Minibinder swaps against a phosphotransferase system IIB subunit

The target is the lactose/cellobiose-specific IIB subunit of the phosphotransferase system from Thermoanaerobacteraceae.

Target sequence: MGQRKKIVVACGSGVATSKSVAERVKELCKQRKIDVETLAVDFRSVKSHLKDADLFISIAPYDPTDYGVPVVSGIPFMTGIGMDKAMDEIEKILKNAK

Starting minibinder sequence: PNYLKRRVRRLLRLLRRLIRRARRHVRERGIEDEEIINAIDNVEDLVDMYERSADEIADDDESPANQRMLRVMERSAYELIRALRYIMSQ

Every structure and every effect on binding described here comes from computation rather than measurement.

The first mutant of the binder, p.Asn42Phe + p.Arg68His + p.Ile87Leu, has much weaker predicted binding than the starting design. Phe42 spreads over target Ile59, Ile75, Met78 and Thr79 but gives up the hydrogen bond from Asn42 to the Met78 backbone. His68 lies against target Asp63 and Pro64, without the arginine's salt bridge to Asp63 or hydrogen bond to Thr65, while Leu87 still meets target Ile81. The lost polar bonds may outweigh the added nonpolar contact, though no single swap can be blamed.

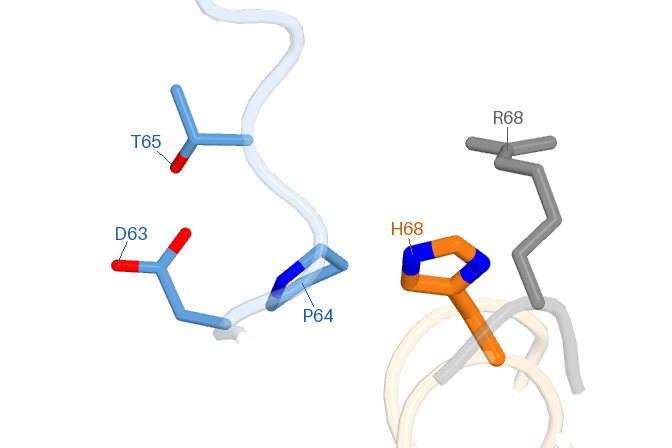
The p.Arg68His swap beside target Asp63, Pro64 and Thr65, with the old side chain gray, the new one orange and target residues blue. These views use one predicted model apiece and draw its polar contacts as dashes; the text counts only contacts that most of the models share.

With p.Ser53Val + p.Val72Tyr + p.Met73Ile, predicted affinity falls. Binder Tyr72 reaches target Ala60 and Pro61 as well as the valine's partner, Tyr62. Ile73 keeps the contact with target Pro61, which position 53 only grazes before and after. Nearby, binder Arg68 loses its hydrogen bond to target Thr65 and binder Met69 leaves target Asp63, so the larger ring may disturb its neighbors.

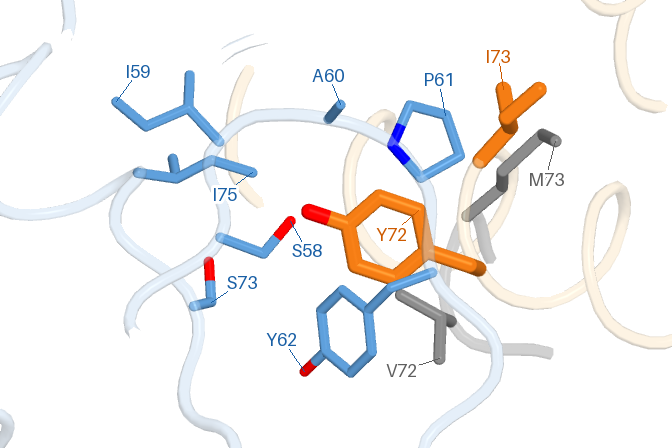
The p.Val72Tyr + p.Met73Ile swaps with target residues including Ala60, Pro61 and Tyr62.

Predicted binding is weaker for p.Ala83Ile. The alanine, in the binder's third helix, touches target Ile81, and isoleucine adds target Thr79. However, binder Leu80, a turn away, loses target Ile75. In this background the branched side chain seems to gain one contact at the price of another.

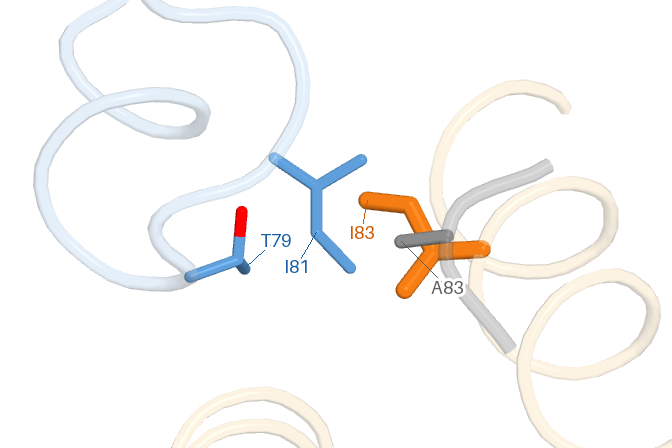
The p.Ala83Ile swap next to target Thr79 and Ile81.

The p.Tyr50Phe mutant leaves predicted affinity essentially unchanged, and the starting design remains the current lead. Either ring extends from the binder's second helix to rest on target Pro61, which suggests that the hydroxyl matters little. A hydrogen bond appears between binder Glu79 and target Ser73 without evident benefit.

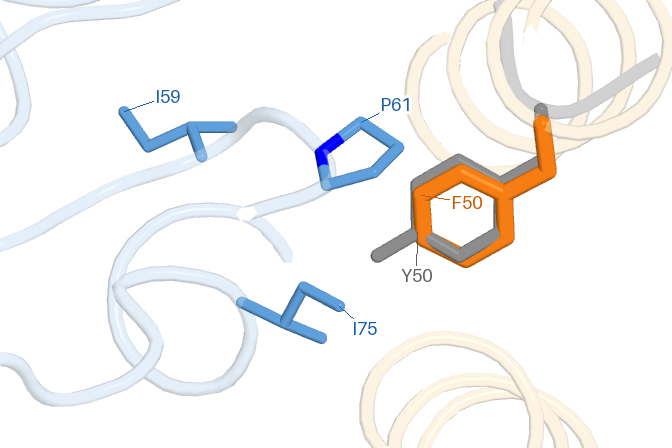
The p.Tyr50Phe swap near target Ile59, Pro61 and Ile75.

Predicted affinity falls with p.Val72Ala. The shorter side chain touches target Pro61 instead of Tyr62. Binder Arg68 and Met69 both lose close contact with target Asp63, and Arg68 also loses its hydrogen bond to target Thr65. New contacts from binder Glu79 to target Ser73 and Ile75 apparently do not make up for the looser hold on this loop.

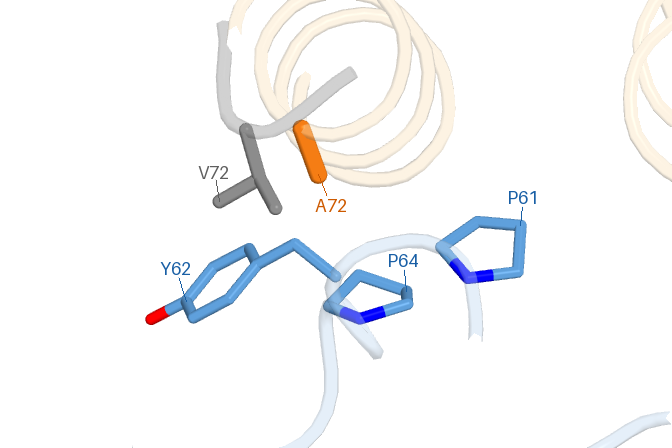
The p.Val72Ala swap beside target Pro61, Tyr62 and Pro64.

For p.Met69Tyr + p.Val72Ala, predicted binding is stronger, and this mutant becomes the current lead. Binder Tyr69 lies on target Pro61, whereas methionine touched both Pro61 and Asp63, and binder Ala72 meets target Pro61 and Tyr62. Since the alanine alone is unfavorable, the gain points to the tyrosine or to the pairing. Aromatic rings often stack well on proline, and a small residue one helical turn away may leave room for that. The gain comes despite the loss of the hydrogen bond from binder Asn42 to target Met78.

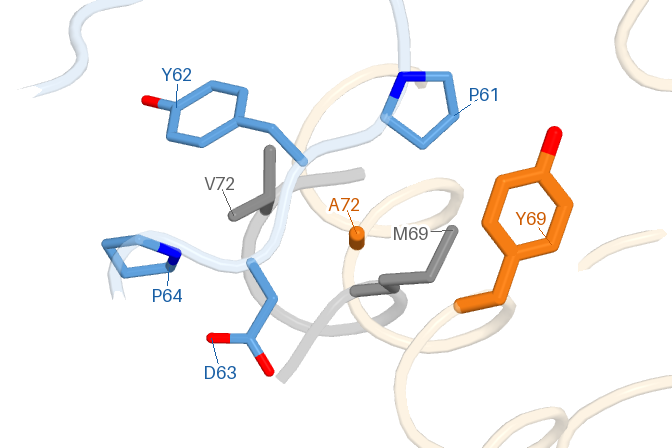
The p.Met69Tyr + p.Val72Ala swaps along target Pro61, Tyr62, Asp63 and Pro64.

Against the new lead, p.Tyr69Arg makes predicted affinity fall sharply. Arginine only brushes target Pro61, where the tyrosine ring sat, supporting the idea that this ring contact matters. The salt bridge from binder Glu35 to target Arg24 also disappears, as does the contact between binder Leu46 and target Ile59, although binder Asn42 regains its hydrogen bond.

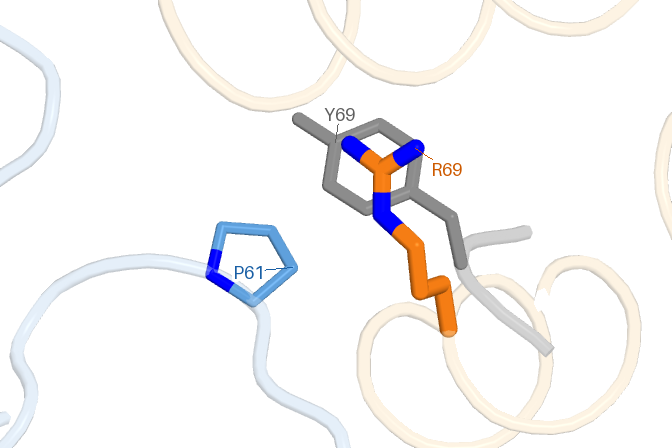
The p.Tyr69Arg swap with target Pro61.

With p.Tyr86Phe, predicted binding is about the same, and the swap is not kept. Both rings, near the end of the binder's third helix, touch target Ile81. That nonpolar side chain presumably has no use for the hydroxyl.

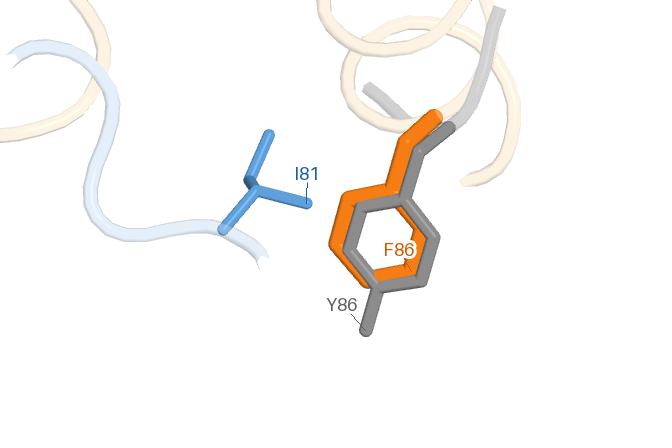
The p.Tyr86Phe swap with target Ile81.

Predicted affinity rises with p.Met73Leu + p.Ser76Asp + p.Ala83Ile, and all three swaps enter the current lead. Leu73 keeps the methionine's contact with target Pro61, Asp76 reaches target Ile75 where serine hardly did, and Ile83 meets target Ile81 in place of the alanine's Thr79. Binder Asn42 also recovers its hydrogen bond to the backbone of target Met78. Fuller coverage of the nonpolar patch may help, but the credit cannot be assigned: aspartate is no obvious partner for isoleucine, and Ile83 alone was unfavorable in the starting design.

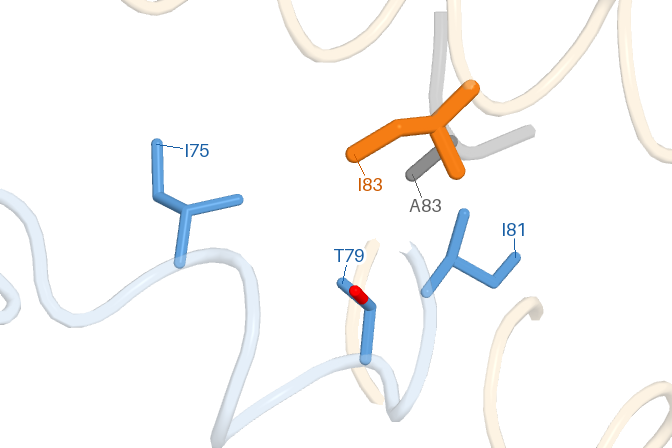
The p.Ala83Ile swap among target Ile75, Thr79 and Ile81.

The p.Arg68His + p.Ile83Thr mutant shows much weaker predicted binding. His68 scarcely reaches target Asp63, and the arginine's salt bridge is gone, as might be expected of a shorter, mostly neutral side chain. Thr83 keeps target Ile81 and adds Thr79, but offers less nonpolar surface than isoleucine. Either swap could contribute, though both His68 mutants share the missing salt bridge and a large loss.

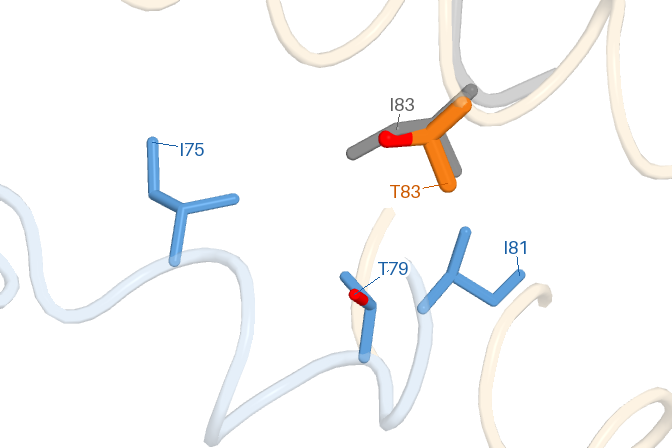
The p.Ile83Thr swap among target Ile75, Thr79 and Ile81.

On making p.Ala39Glu + p.Tyr69Arg + p.Ala72Val, predicted affinity falls steeply. In the current lead, binder Ala39 touches target Thr79, while binder Tyr69 and Ala72 share target Pro61. The mutant cannot be placed reliably on the target, so there are no new contacts to explain the result. Removing Tyr69, already costly by itself, is a plausible contributor.

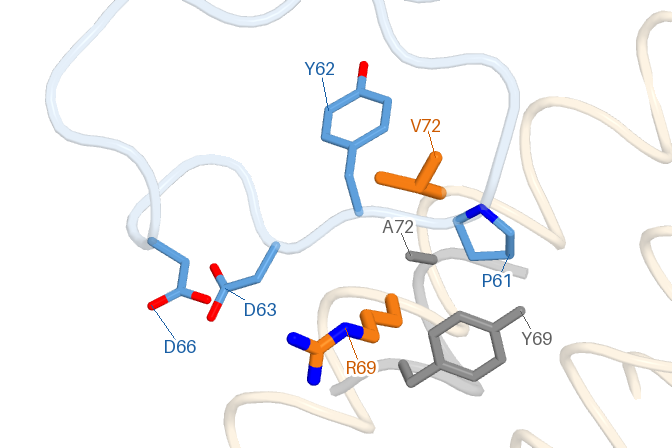
The p.Tyr69Arg + p.Ala72Val swaps with target Pro61, Tyr62, Asp63 and Asp66.

Predicted affinity holds steady with p.Ser53Met, which is not carried forward. The serine has no consistent target contact, whereas methionine reaches target Pro61, and binder Arg52 gains a hydrogen bond to target Ser13. Added contacts need not improve a design, and this proline may be well enough covered already.

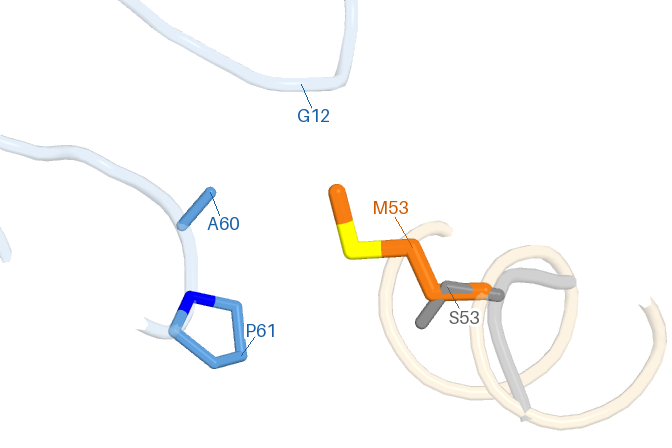
The p.Ser53Met swap near target Gly12, Ala60 and Pro61.

For p.Tyr69Arg + p.Ala72Val, predicted binding is far weaker. Here Arg69 finds partners, lying along target Tyr62 and Asp63 and forming a salt bridge with target Asp66, while Val72 touches only target Tyr62. Both positions therefore leave target Pro61, and binder Arg75 loses its hydrogen bond to the backbone of target Tyr62. The new charge pair appears to be a poor substitute for the ring on proline.

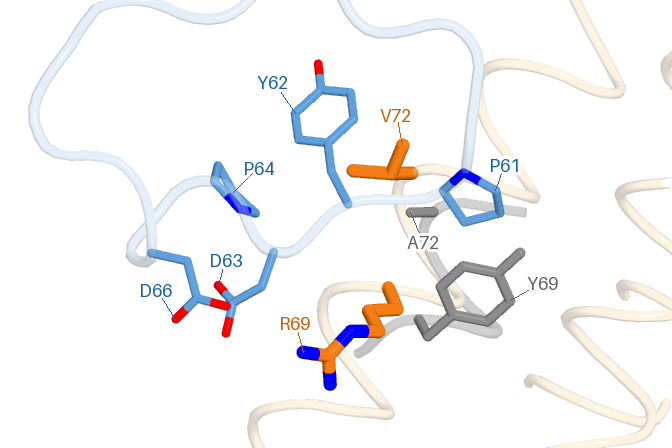
The p.Tyr69Arg + p.Ala72Val swaps along target Pro61, Tyr62, Asp63, Pro64 and Asp66.

The combination p.Glu35Ala + p.Tyr69Arg + p.Asp76Glu brings a large fall in predicted affinity. Binder position 35 only skims target Thr79 in either form. Arg69 has no lasting target contact, binder Ala72 loses target Pro61, and the longer Glu76 touches that proline instead of target Ile75. Loss of the tyrosine could account for the result, so the other two swaps are hard to judge.

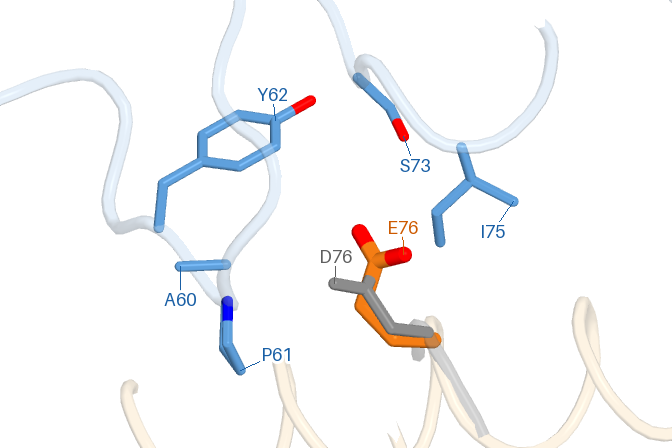
The p.Asp76Glu swap with target residues including Pro61, Ser73 and Ile75.

Predicted binding is much weaker with p.Asp45His + p.Ala72Ile + p.Leu73Phe. His45 just grazes target Ser13, where aspartate had no regular partner. Phe73 stays on target Pro61, but Ile72 leaves it, keeping target Tyr62 and adding Asp63 and Pro64. Binder Met49 loses target Gly12 and Ala60, and the hydrogen bond from binder Arg75 to target Tyr62 breaks. Extra bulk at 72 and 73 may keep the helices from seating closely on the loops.

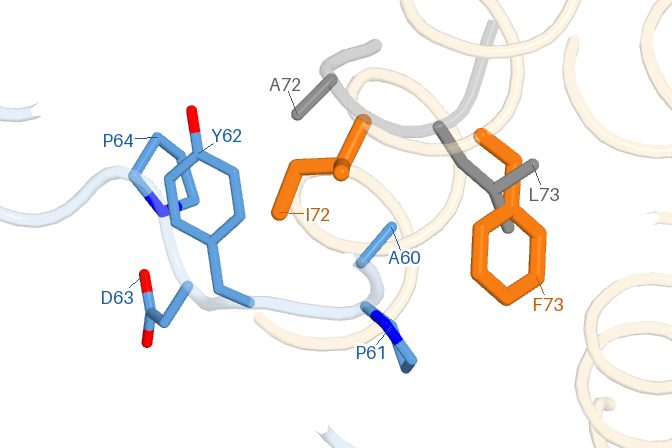
The p.Ala72Ile + p.Leu73Phe swaps beside the target stretch from Ala60 to Pro64.

With p.Met49His, predicted affinity falls markedly. The methionine in the binder's second helix spans two target loops, touching Gly12 and Ala60, while histidine retains only Gly12. A flexible, nonpolar chain probably fits between these small residues better than a rigid, polar ring.

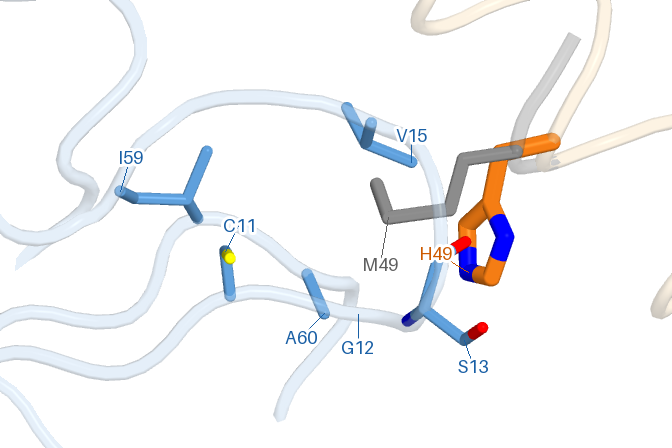
The p.Met49His swap among target residues including Gly12, Ser13, Ile59 and Ala60.

The p.Tyr69Arg + p.Ile83Ala mutant has weaker predicted binding. Arg69 gives up target Pro61 without finding a stable replacement, and Ala83 touches target Thr79 rather than Ile81. The loss is smaller than in the other Arg69 mutants. The contacts do not explain why, but it cautions against treating Ile83 as essential.

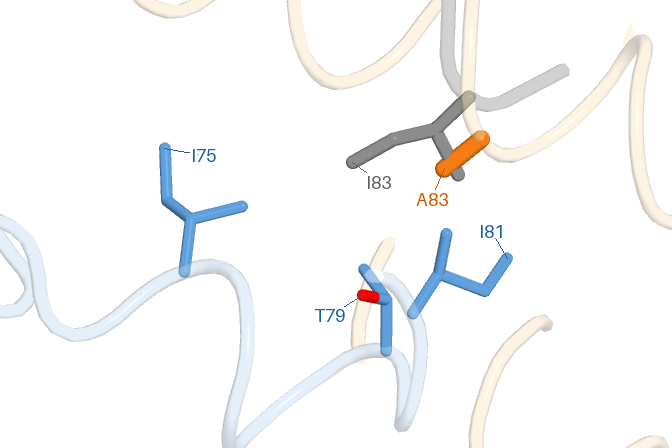
The p.Ile83Ala swap among target Ile75, Thr79 and Ile81.

For p.Tyr50Glu + p.Tyr69Val, predicted affinity falls a long way. Both tyrosine rings are removed from target Pro61 and the binder shifts position, leaving Glu50 in faint contact with target Ser13 and Val69 against target Arg44. Binder Met49 loses target Ala60, and binder Arg68 loses its salt bridge to target Asp63. Together, the two rings may help set how the binder docks.

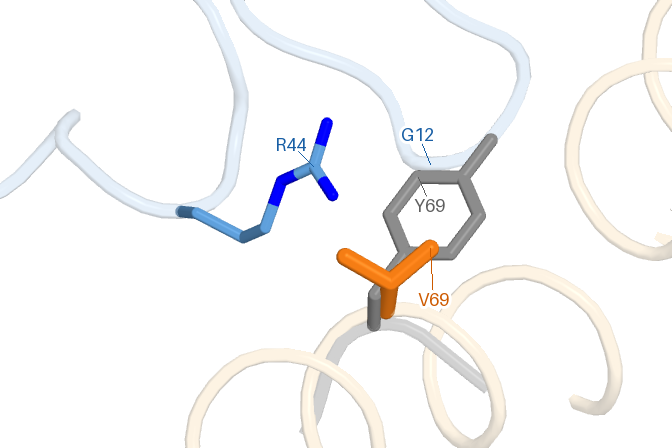
The p.Tyr69Val swap near target Gly12 and Arg44, with the old binder laid onto the new pose.

With p.Asn42Arg, predicted binding is stronger, making this mutant the current lead. Arginine gives up the asparagine's hydrogen bond to the backbone of target Met78 but lies against both Met78 and Thr79. Binder Ala39 gains target Ile81, and binder Glu79 gains target Ile75. No salt bridge appears for Arg42, so the benefit may come from its long side chain and a closer fit around this target helix.

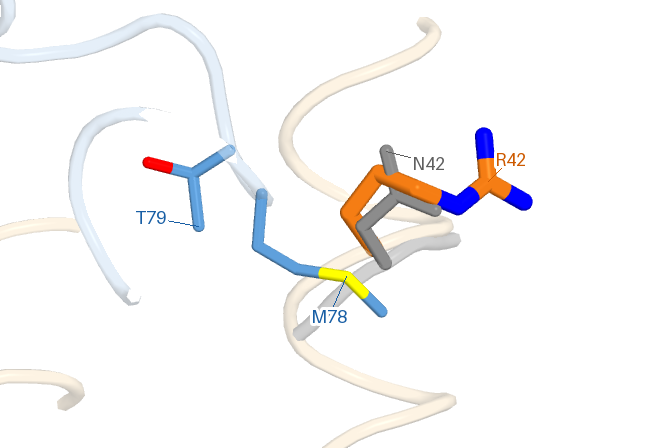
The p.Asn42Arg swap beside target Met78 and Thr79.

That mutant is the best design overall, with far stronger predicted binding than the start and a confidently modelled interface. It carries p.Asn42Arg + p.Met69Tyr + p.Val72Ala + p.Met73Leu + p.Ser76Asp + p.Ala83Ile.

Final sequence: PNYLKRRVRRLLRLLRRLIRRARRHVRERGIEDEEIINAIDRVEDLVDMYERSADEIADDDESPANQRYLRALERDAYELIRILRYIMSQ

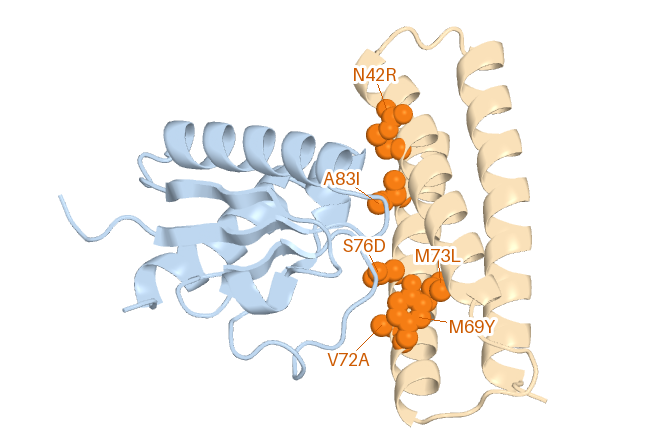
The whole final complex, with the target pale blue, the binder pale orange and side chains that differ from the start as orange spheres.

The predictions favor a binder that surrounds target Pro61 with aromatic and nonpolar side chains. Binder Tyr69 has the clearest support, accompanied by tyrosine or phenylalanine at 50, leucine at 73 and a small alanine at 72, which is favored only alongside Tyr69. To either side, they favor a flexible methionine at binder position 49, against target Gly12, Ser13 and Ala60, and an arginine at 68 that pairs with target Asp63 and Asp66.

At the patch formed by target Ile75, Met78, Thr79 and Ile81, the predictions prefer arginine to asparagine at binder position 42. Binder Leu46, Leu80 and Ile87 supply nonpolar contact, as does either ring tried at 86, while Asp76 and Ile83 are supported only as a set with Leu73. The clearest swaps to avoid are arginine at 69, even where it forms a salt bridge, and histidine at 49. Histidine at 68, bulky residues at 72 and glutamate at 50 also accompany weaker predicted binding, though each is seen only together with other swaps.